# Nanobody variants against a four helix bundle protein

The target is a four helix bundle protein from a Deltaproteobacteria bacterium.

Target sequence: MTALTRPALGGGGAASRAKELQVQNFQCYQLSIGAVRMVRPLIERIEVHDRDLGRQLRRCVSSVPLNVAEGSRSAGRNRQARYANAMGSARESTACLETAEALGYLGADELPVAVDRLDHIVAILFRLCR

Starting nanobody, numbered sequentially along the chain: EVQLVESGGGVVQPGGSLRLSCAASGFTFLLYAMYWYRQAAGIERELIARIATDGTAKYVDSVKGRFTISRDNSENTMYLQMNSLRAEDTGLYYCAKHDRFEYSPGAEIIWGQGTLVTVSS

Structure prediction before any mutation:
Amino acid sequence: MTALTRPALGGGGAASRAKELQVQNFQCYQLSIGAVRMVRPLIERIEVHDRDLGRQLRRCVSSVPLNVAEGSRSAGRNRQARYANAMGSARESTACLETAEALGYLGADELPVAVDRLDHIVAILFRLCR
Amino acid sequence: EVQLVESGGGVVQPGGSLRLSCAASGFTFLLYAMYWYRQAAGIERELIARIATDGTAKYVDSVKGRFTISRDNSENTMYLQMNSLRAEDTGLYYCAKHDRFEYSPGAEIIWGQGTLVTVSS
């Protein structure tokens, strides 16, 4: 949370747009940290069966909040690149979870909460990139 | 507050079709995956379809090829087109929002009130 500060709302003009983007980044950062918490026990269960898949998931899910935080301190094309990286990492995280379920490491009933959170994060990042 | 309102249920003969709607309010609909569930008498609610925020759909095997989930993000509405209906499709159909995307931890399922579908001759 300390990487993204909730800005005071208000004011007008160019400063107001910058603060609106900071609020959206703060919300997305919080959600992405939540995704890491949701996925952590699933990583541990995957690693019982497949250490490499679990490590892949750990790397990509943790990359989401890191890229959101970096994007919050960037502008223009750099911000877009960071948000695109965050979206890619979130989608890869979903693919790792779905792969783990397909391989039998997780039950299908264990995926919806985490997958929905990652989908929600992608939707927010997509709007932030526009 | 989040509200989900299903409509479009009714009585139909085997082989018939129905289109269900789920009107959503109280949240930014386009940011959330949405679900359809159904519940037959004496059985737990079962998931039947999911639609992601980008429109990607997934179905359980029992309805694949017969049901189509869709969404209109501009109208905050999800749909379930049900074709080739069978007697075993009879039940109460619910739309659902699986996750609370607030800063609070945990997941909750928000349900509509349901719309009844009866397939009988």

All structures and outcomes here are computed predictions, so experiments might show different effects on binding.

## The CDR loops and target residues 113 to 127

Q: What happens when the starting binder, the first template, receives L31I in CDR1 and E102I in CDR3?

A: The candidate ranks far worse. Binder L31 rests against target H120, A123 and I124, with a backbone hydrogen bond to H120, while binder E102 only grazes target R117. Isoleucine branches closer to the backbone than leucine and may fit poorly, but no reliable pose is available to confirm this.

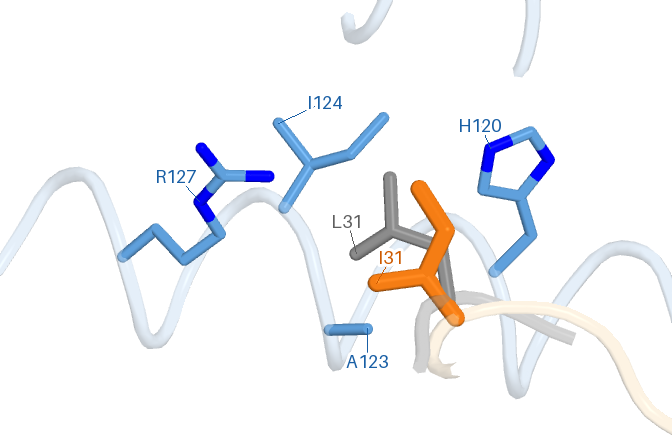
Binder L31I near target H120, A123, I124 and R127, with the old side chain gray, the new one orange and target residues blue. Only one of the repeated predictions is pictured each time, with dashes for its possible hydrogen bonds; the discussion ignores those that don't recur across predictions.

Q: How does the binder fare with Y35W and Y103L?

A: These replacements are predicted to diminish binding sharply. In the template, Y35 hydrogen-bonds to target D116, and Y103 lies against target Q27 and Q30. Tryptophan adds bulk and lacks the hydroxyl, while leucine gives up a ring. Either could matter, as the candidate's placement is uncertain.

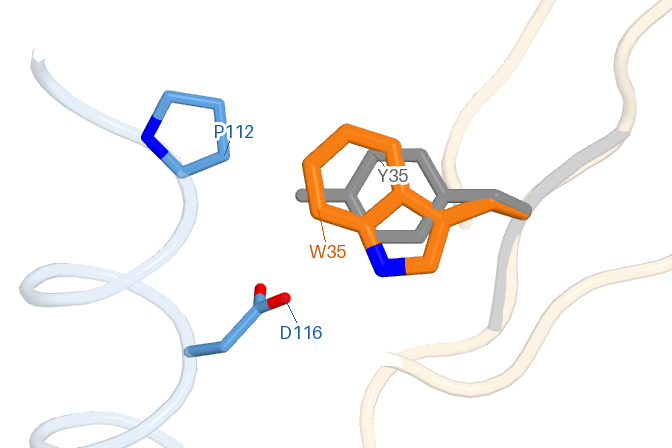
Binder Y35W in an overlay with target P112 and D116.

Q: What if L31I is paired with Y103T?

A: The predicted effect is strongly negative, and no dependable complex emerges. Threonine may be too short to reach target Q27 and Q30 as tyrosine does. Suspicion also falls on L31I again, although it is not tested alone.

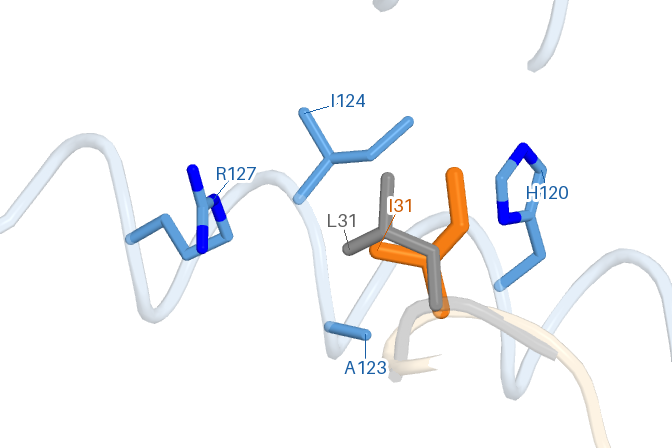
Binder L31I in an overlay with target H120, A123, I124 and R127.

Q: What do A52R in CDR2 and F101L in CDR3 do?

A: This candidate is predicted to bind far worse. Binder A52 sits at the edge of target D119, while F101 contacts the target's L31, D116, R117 and H120. Arginine may lack room despite its suitable charge, and leucine may cover less of that patch, but the new pose is too uncertain to tell.

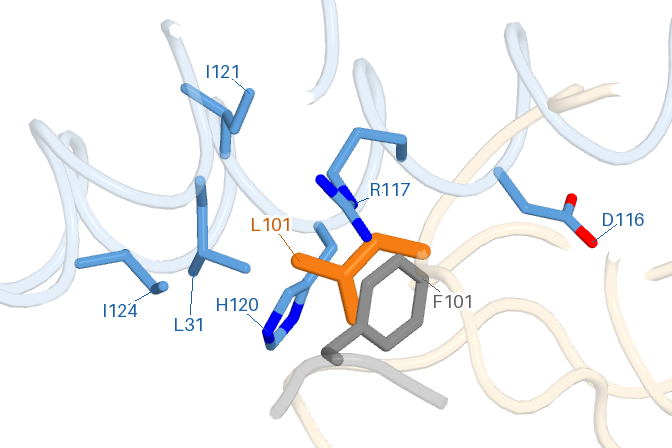
Binder F101L in an overlay with target L31, D116, R117 and H120.

Q: How do R50M and T53N, both in CDR2, compare with the template?

A: They rank far worse, with no trustworthy pose. Binder R50 forms a salt bridge with target D116, which neutral methionine cannot make. Binder T53 has side-chain and backbone hydrogen bonds to target D119 and touches A123, an arrangement that asparagine may not reproduce.

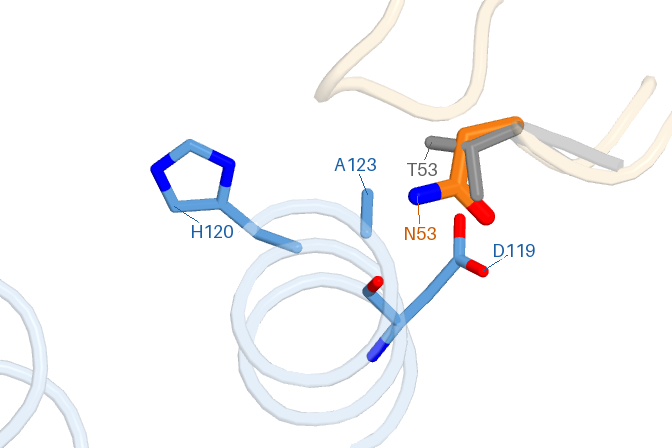
Binder T53N in an overlay with target D119, H120 and A123.

Q: And R50I with T53K?

A: The pair is predicted to be very harmful. Moving the positive charge to position 53 removes the arginine that pairs with target D116 and puts a long, flexible lysine where compact threonine meets target D119. The new contacts are unresolved, but simply having a positive charge near these aspartates seems insufficient.

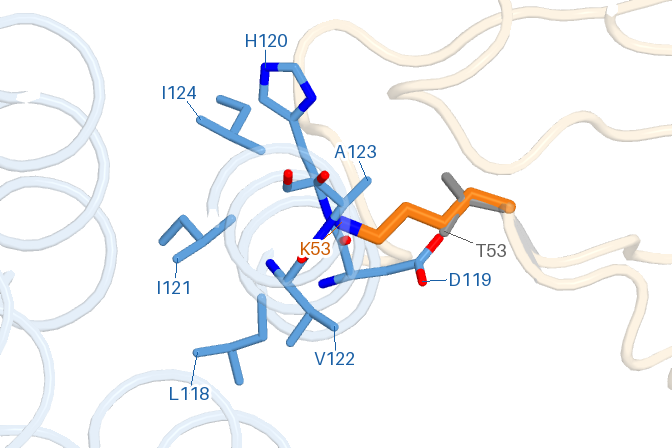
Binder T53K in an overlay with target D119, H120 and A123.

Q: What follows from Y32P and A107T?

A: Predicted binding diminishes greatly, and the binder cannot be placed reliably. In the template, Y32 leans on target H120 and A107 on target V113. Proline removes the aromatic ring and constrains CDR1, while threonine adds bulk and polarity to a small hydrophobic contact. Both are plausible causes.

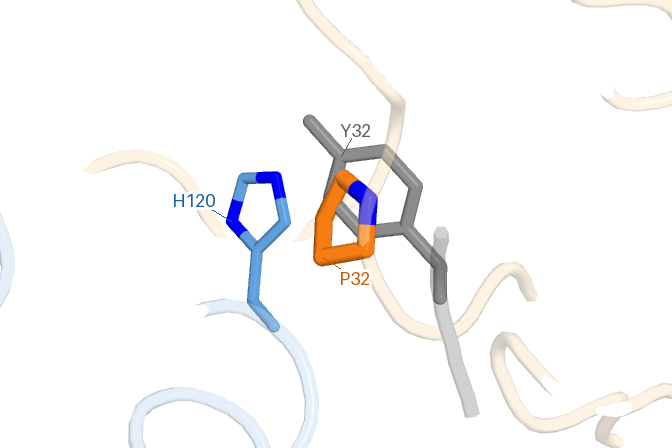
Binder Y32P beside target H120.

Q: Where does a candidate with A33Y and R50H rank?

A: It ranks far worse than the template. Binder A33 just brushes target D116 and D119, so tyrosine may crowd that space. Histidine is shorter than arginine and mostly neutral, making it an unlikely substitute in the salt bridge to target D116. No credible pose separates these explanations.

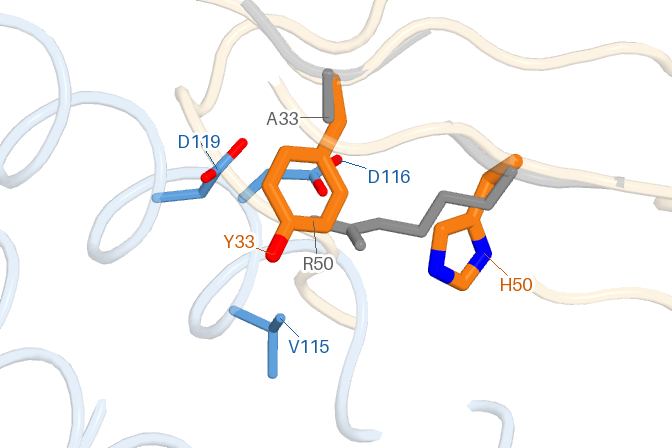
Binder R50H and A33Y in an overlay with target V115, D116 and D119.

Q: What is the effect of L31K and Y35R in CDR1?

A: The predicted effect is strongly negative. Lysine brings a charge to a position facing nonpolar target A123 and I124. Arginine could in principle pair with target D116, but its shape differs from that of the tyrosine bonded there. These remain possible explanations, since the complex is poorly defined.

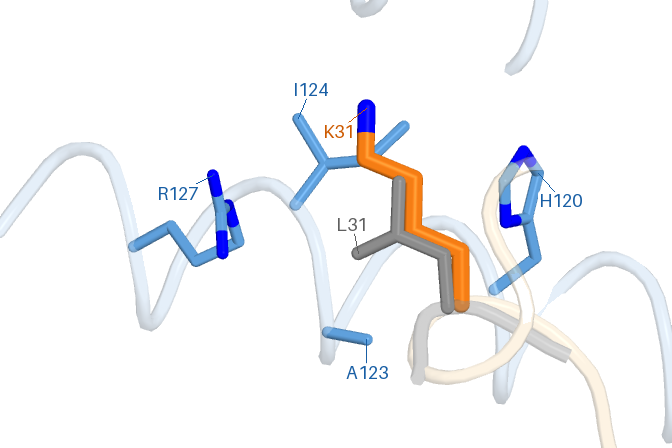
Binder L31K in an overlay with target H120, A123, I124 and R127.

Q: What is the effect of L30E in CDR1 and Y103D in CDR3?

A: The candidate ranks better and becomes the template. Binder L30 has only glancing contact with target A123 and R127, whereas E30 forms a salt bridge with R127. Binder D103 gives up the tyrosine's contacts with target Q27 and Q30 and finds no consistent partner. The new charge pair is the likelier source of the gain, though the replacements are not tested separately.

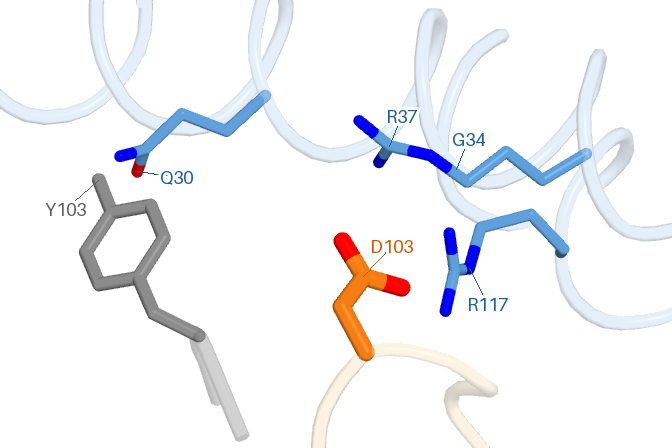
Binder Y103D in an overlay with target Q30, G34, R37 and R117.

## Around target D116, D119 and H120

Q: How does this template respond to A33G and T53V?

A: The result is predicted to bind far worse and has no convincing pose. Valine resembles threonine in shape but lacks the hydroxyl for hydrogen bonding to target D119. Glycine at binder position 33 may also loosen CDR1, so the hydroxyl cannot take all the blame.

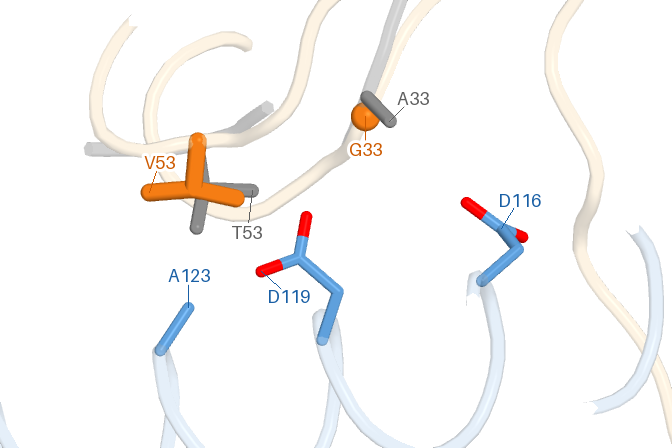
Binder T53V and A33G near target D116, D119 and A123.

Q: What comes of H98I and R100F in CDR3?

A: Together they are predicted to boost binding greatly, and both join the template. Binder H98 hydrogen-bonds to target D116, whereas I98 nestles against V113 and D116. Binder R100 touches only target V113, but F100 spreads across the target's L31, D116, R117 and H120, the patch that F101 occupies in the starting binder.

Contacts shift elsewhere too. Binder E102 now meets target Q30, S104 makes a backbone hydrogen bond to target R117, and P105 reaches target R37, while the binder's L31 stops packing against target H120. Better nonpolar packing, less positive charge near target R117 and a rearranged loop may all contribute.

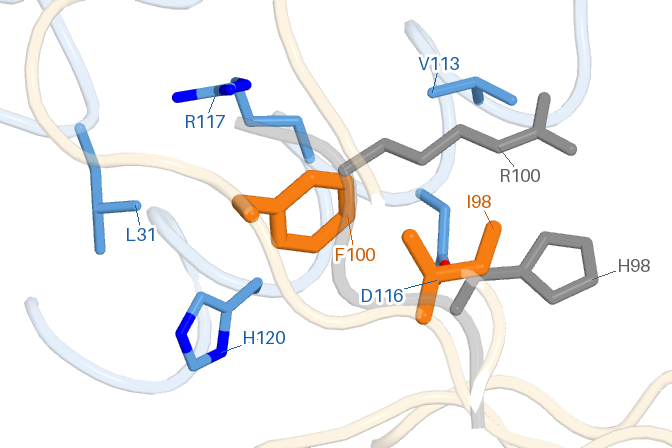
Binder R100F and H98I in an overlay with target L31, V113, D116, R117 and H120.

Q: What about L31Q with S104V?

A: This candidate ranks worse, so the template stays. Binder Q31 keeps the backbone hydrogen bond to target H120 and the packing against A123 and I124, and binder V104 keeps the backbone bond to target R117. The contacts do not explain the decline.

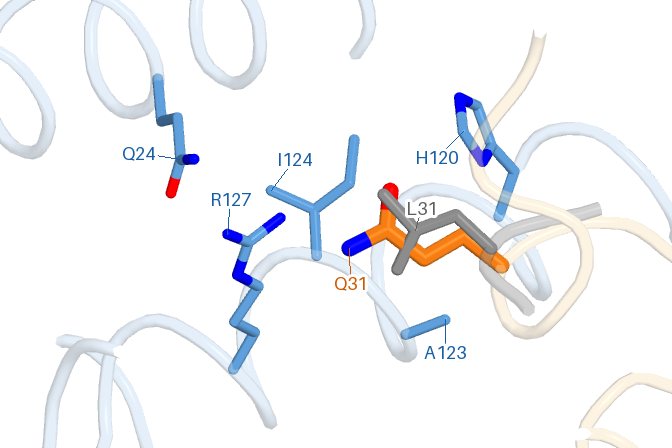
Binder L31Q near target H120, A123, I124 and R127.

## The CDR3 tip and the CDR1 contacts

Q: What about F101D with S104G?

A: The predicted effect is positive, and this candidate becomes the template. Both positions retain their backbone hydrogen bonds to target R117. Binder E102 gains backbone bonds to the target's L31 and R117, while binder G106 loses its bond to R117. With F100 covering the neighboring patch, the ring at 101 may be dispensable. Aspartate may suit the nearby target arginine, and glycine may let the loop settle closer.

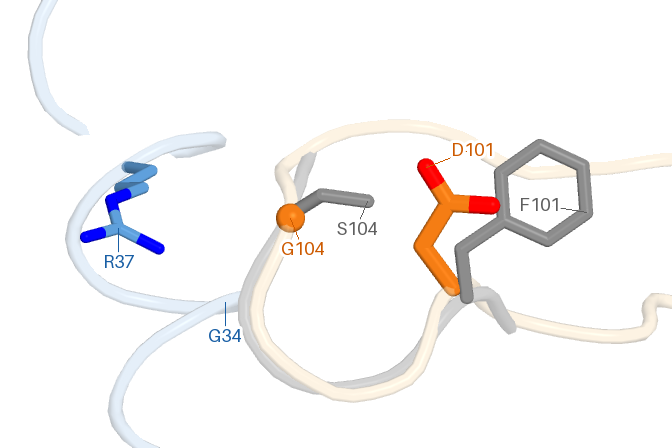
Binder S104G and F101D near target G34 and R37.

Q: How does the ranking respond to Y32W and I109T?

A: It stays about the same, and the template is kept. Binder W32 lies against target H120 just as tyrosine does, suggesting that either aromatic ring serves. Position 109 in CDR3 has no lasting target contact with either side chain.

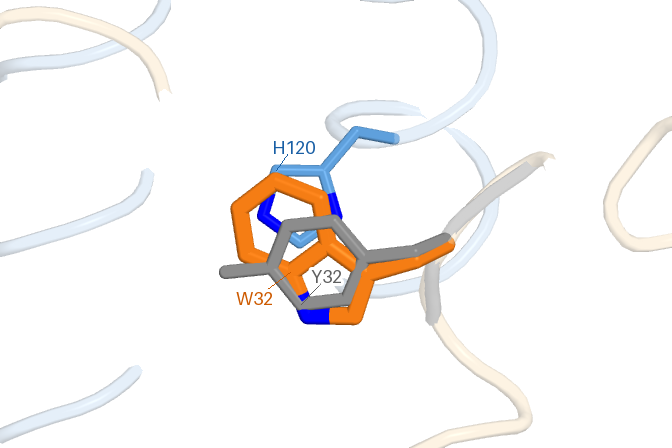
Binder Y32W beside target H120.

Q: What happens with G104R and P105W?

A: They are predicted to be harmful and are not kept. Binder R104 touches target I33 but loses glycine's backbone bond to target R117. Where P105 contacts target R37 and M38, W105 retains only R37. The backbone bonds from binder D101 and E102 also disappear, although E102 gains contact with target Q27 and G106 regains its bond to target R117. The larger side chains may be forcing a less suitable loop shape.

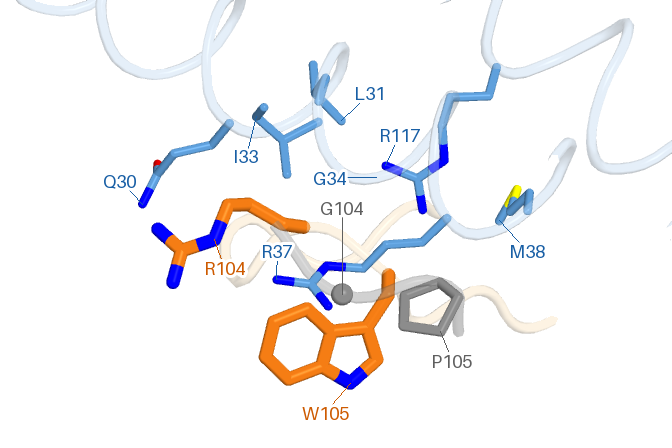
Binder P105W and G104R near target I33, R37, M38 and R117.

Q: How do Y35F and P105I fare?

A: The candidate ranks far worse than the template. Binder F35 still touches target D116 but has no hydroxyl to bond with it. Binder I105 keeps target R37 and loses M38, and the backbone bonds from D101 and E102 vanish again. That loss accompanies both replacements of P105, suggesting that proline helps shape the loop. The missing hydroxyl may add to the cost.

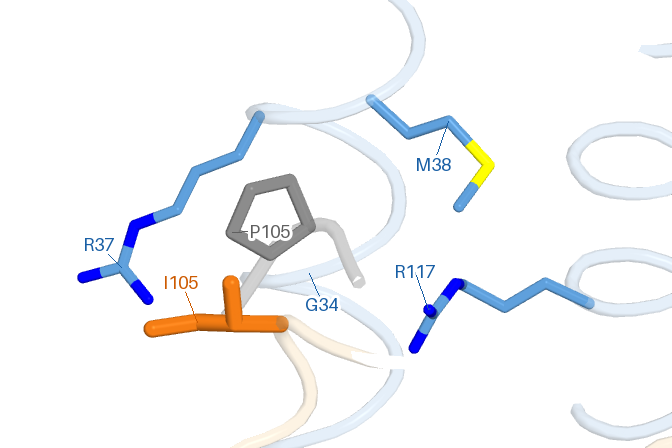
Binder P105I near target G34, R37, M38 and R117.

Q: What do L31F and D103S do?

A: They are predicted to be harmless but bring no clear gain, so the template stays. Binder F31 keeps leucine's contacts and also reaches target R127. In this template, D103 lies against target Q30 and I33 and makes a salt bridge and a backbone bond with R37. Serine loses the salt bridge and the I33 contact but adds a backbone bond to target G34. The gains and losses may offset each other.

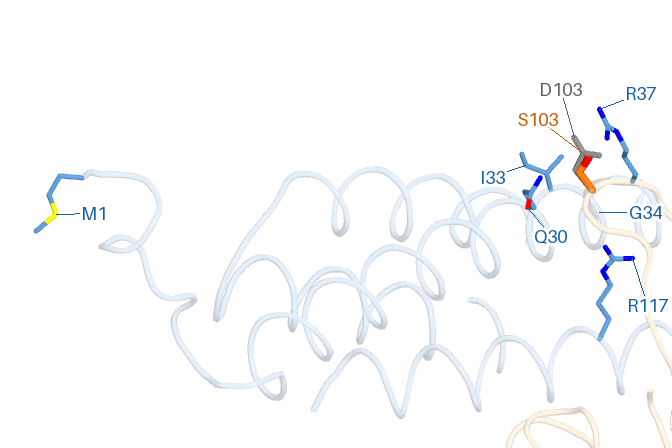
Binder D103S near target Q30, I33, G34 and R37.

## The whole interface

The best design carries L30E, H98I, R100F, F101D, Y103D and S104G. It ranks far better than the start, and its interface is predicted with confidence.

Final sequence: EVQLVESGGGVVQPGGSLRLSCAASGFTFELYAMYWYRQAAGIERELIARIATDGTAKYVDSVKGRFTISRDNSENTMYLQMNSLRAEDTGLYYCAKIDFDEDGPGAEIIWGQGTLVTVSS

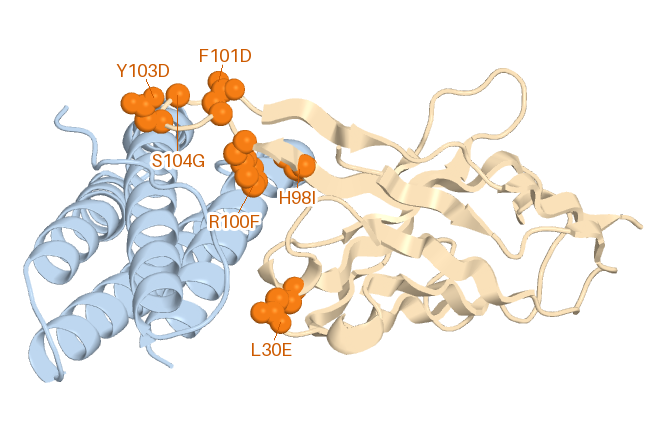
The final complex, with the target pale blue, the binder pale orange and side chains that differ from the start as orange spheres.

Because the replacements come in pairs, preferences at single positions are inferences. At the center, the predictions favor nonpolar packing, with binder I98 against target V113 and D116, and aromatic F100 across the target's L31, D116, R117 and H120. Alongside, they favor hydroxyl groups facing the aspartates: binder Y35 for target D116 and binder T53 for target D119.

In CDR1, they favor an acid at 30 for target R127, leucine or phenylalanine at 31 for target A123 and I124, and an aromatic ring at 32 for target H120. In CDR3, they favor a loop that offers backbone hydrogen bonds to target R117, with glycine at 104 and proline at 105, the latter against target R37 and M38. Binder D103 pairs with target R37, though serine appears tolerable, and binder K58 makes an untested salt bridge with target E98.

The predictions disfavor candidates that replace binder Y35 or T53, add bulk at 33, 52, 104 or 105, put proline at 32, or put isoleucine, lysine or glutamine at 31. Every candidate that replaces R50 also ranks far worse, although its salt bridge to target D116 is not among the final contacts.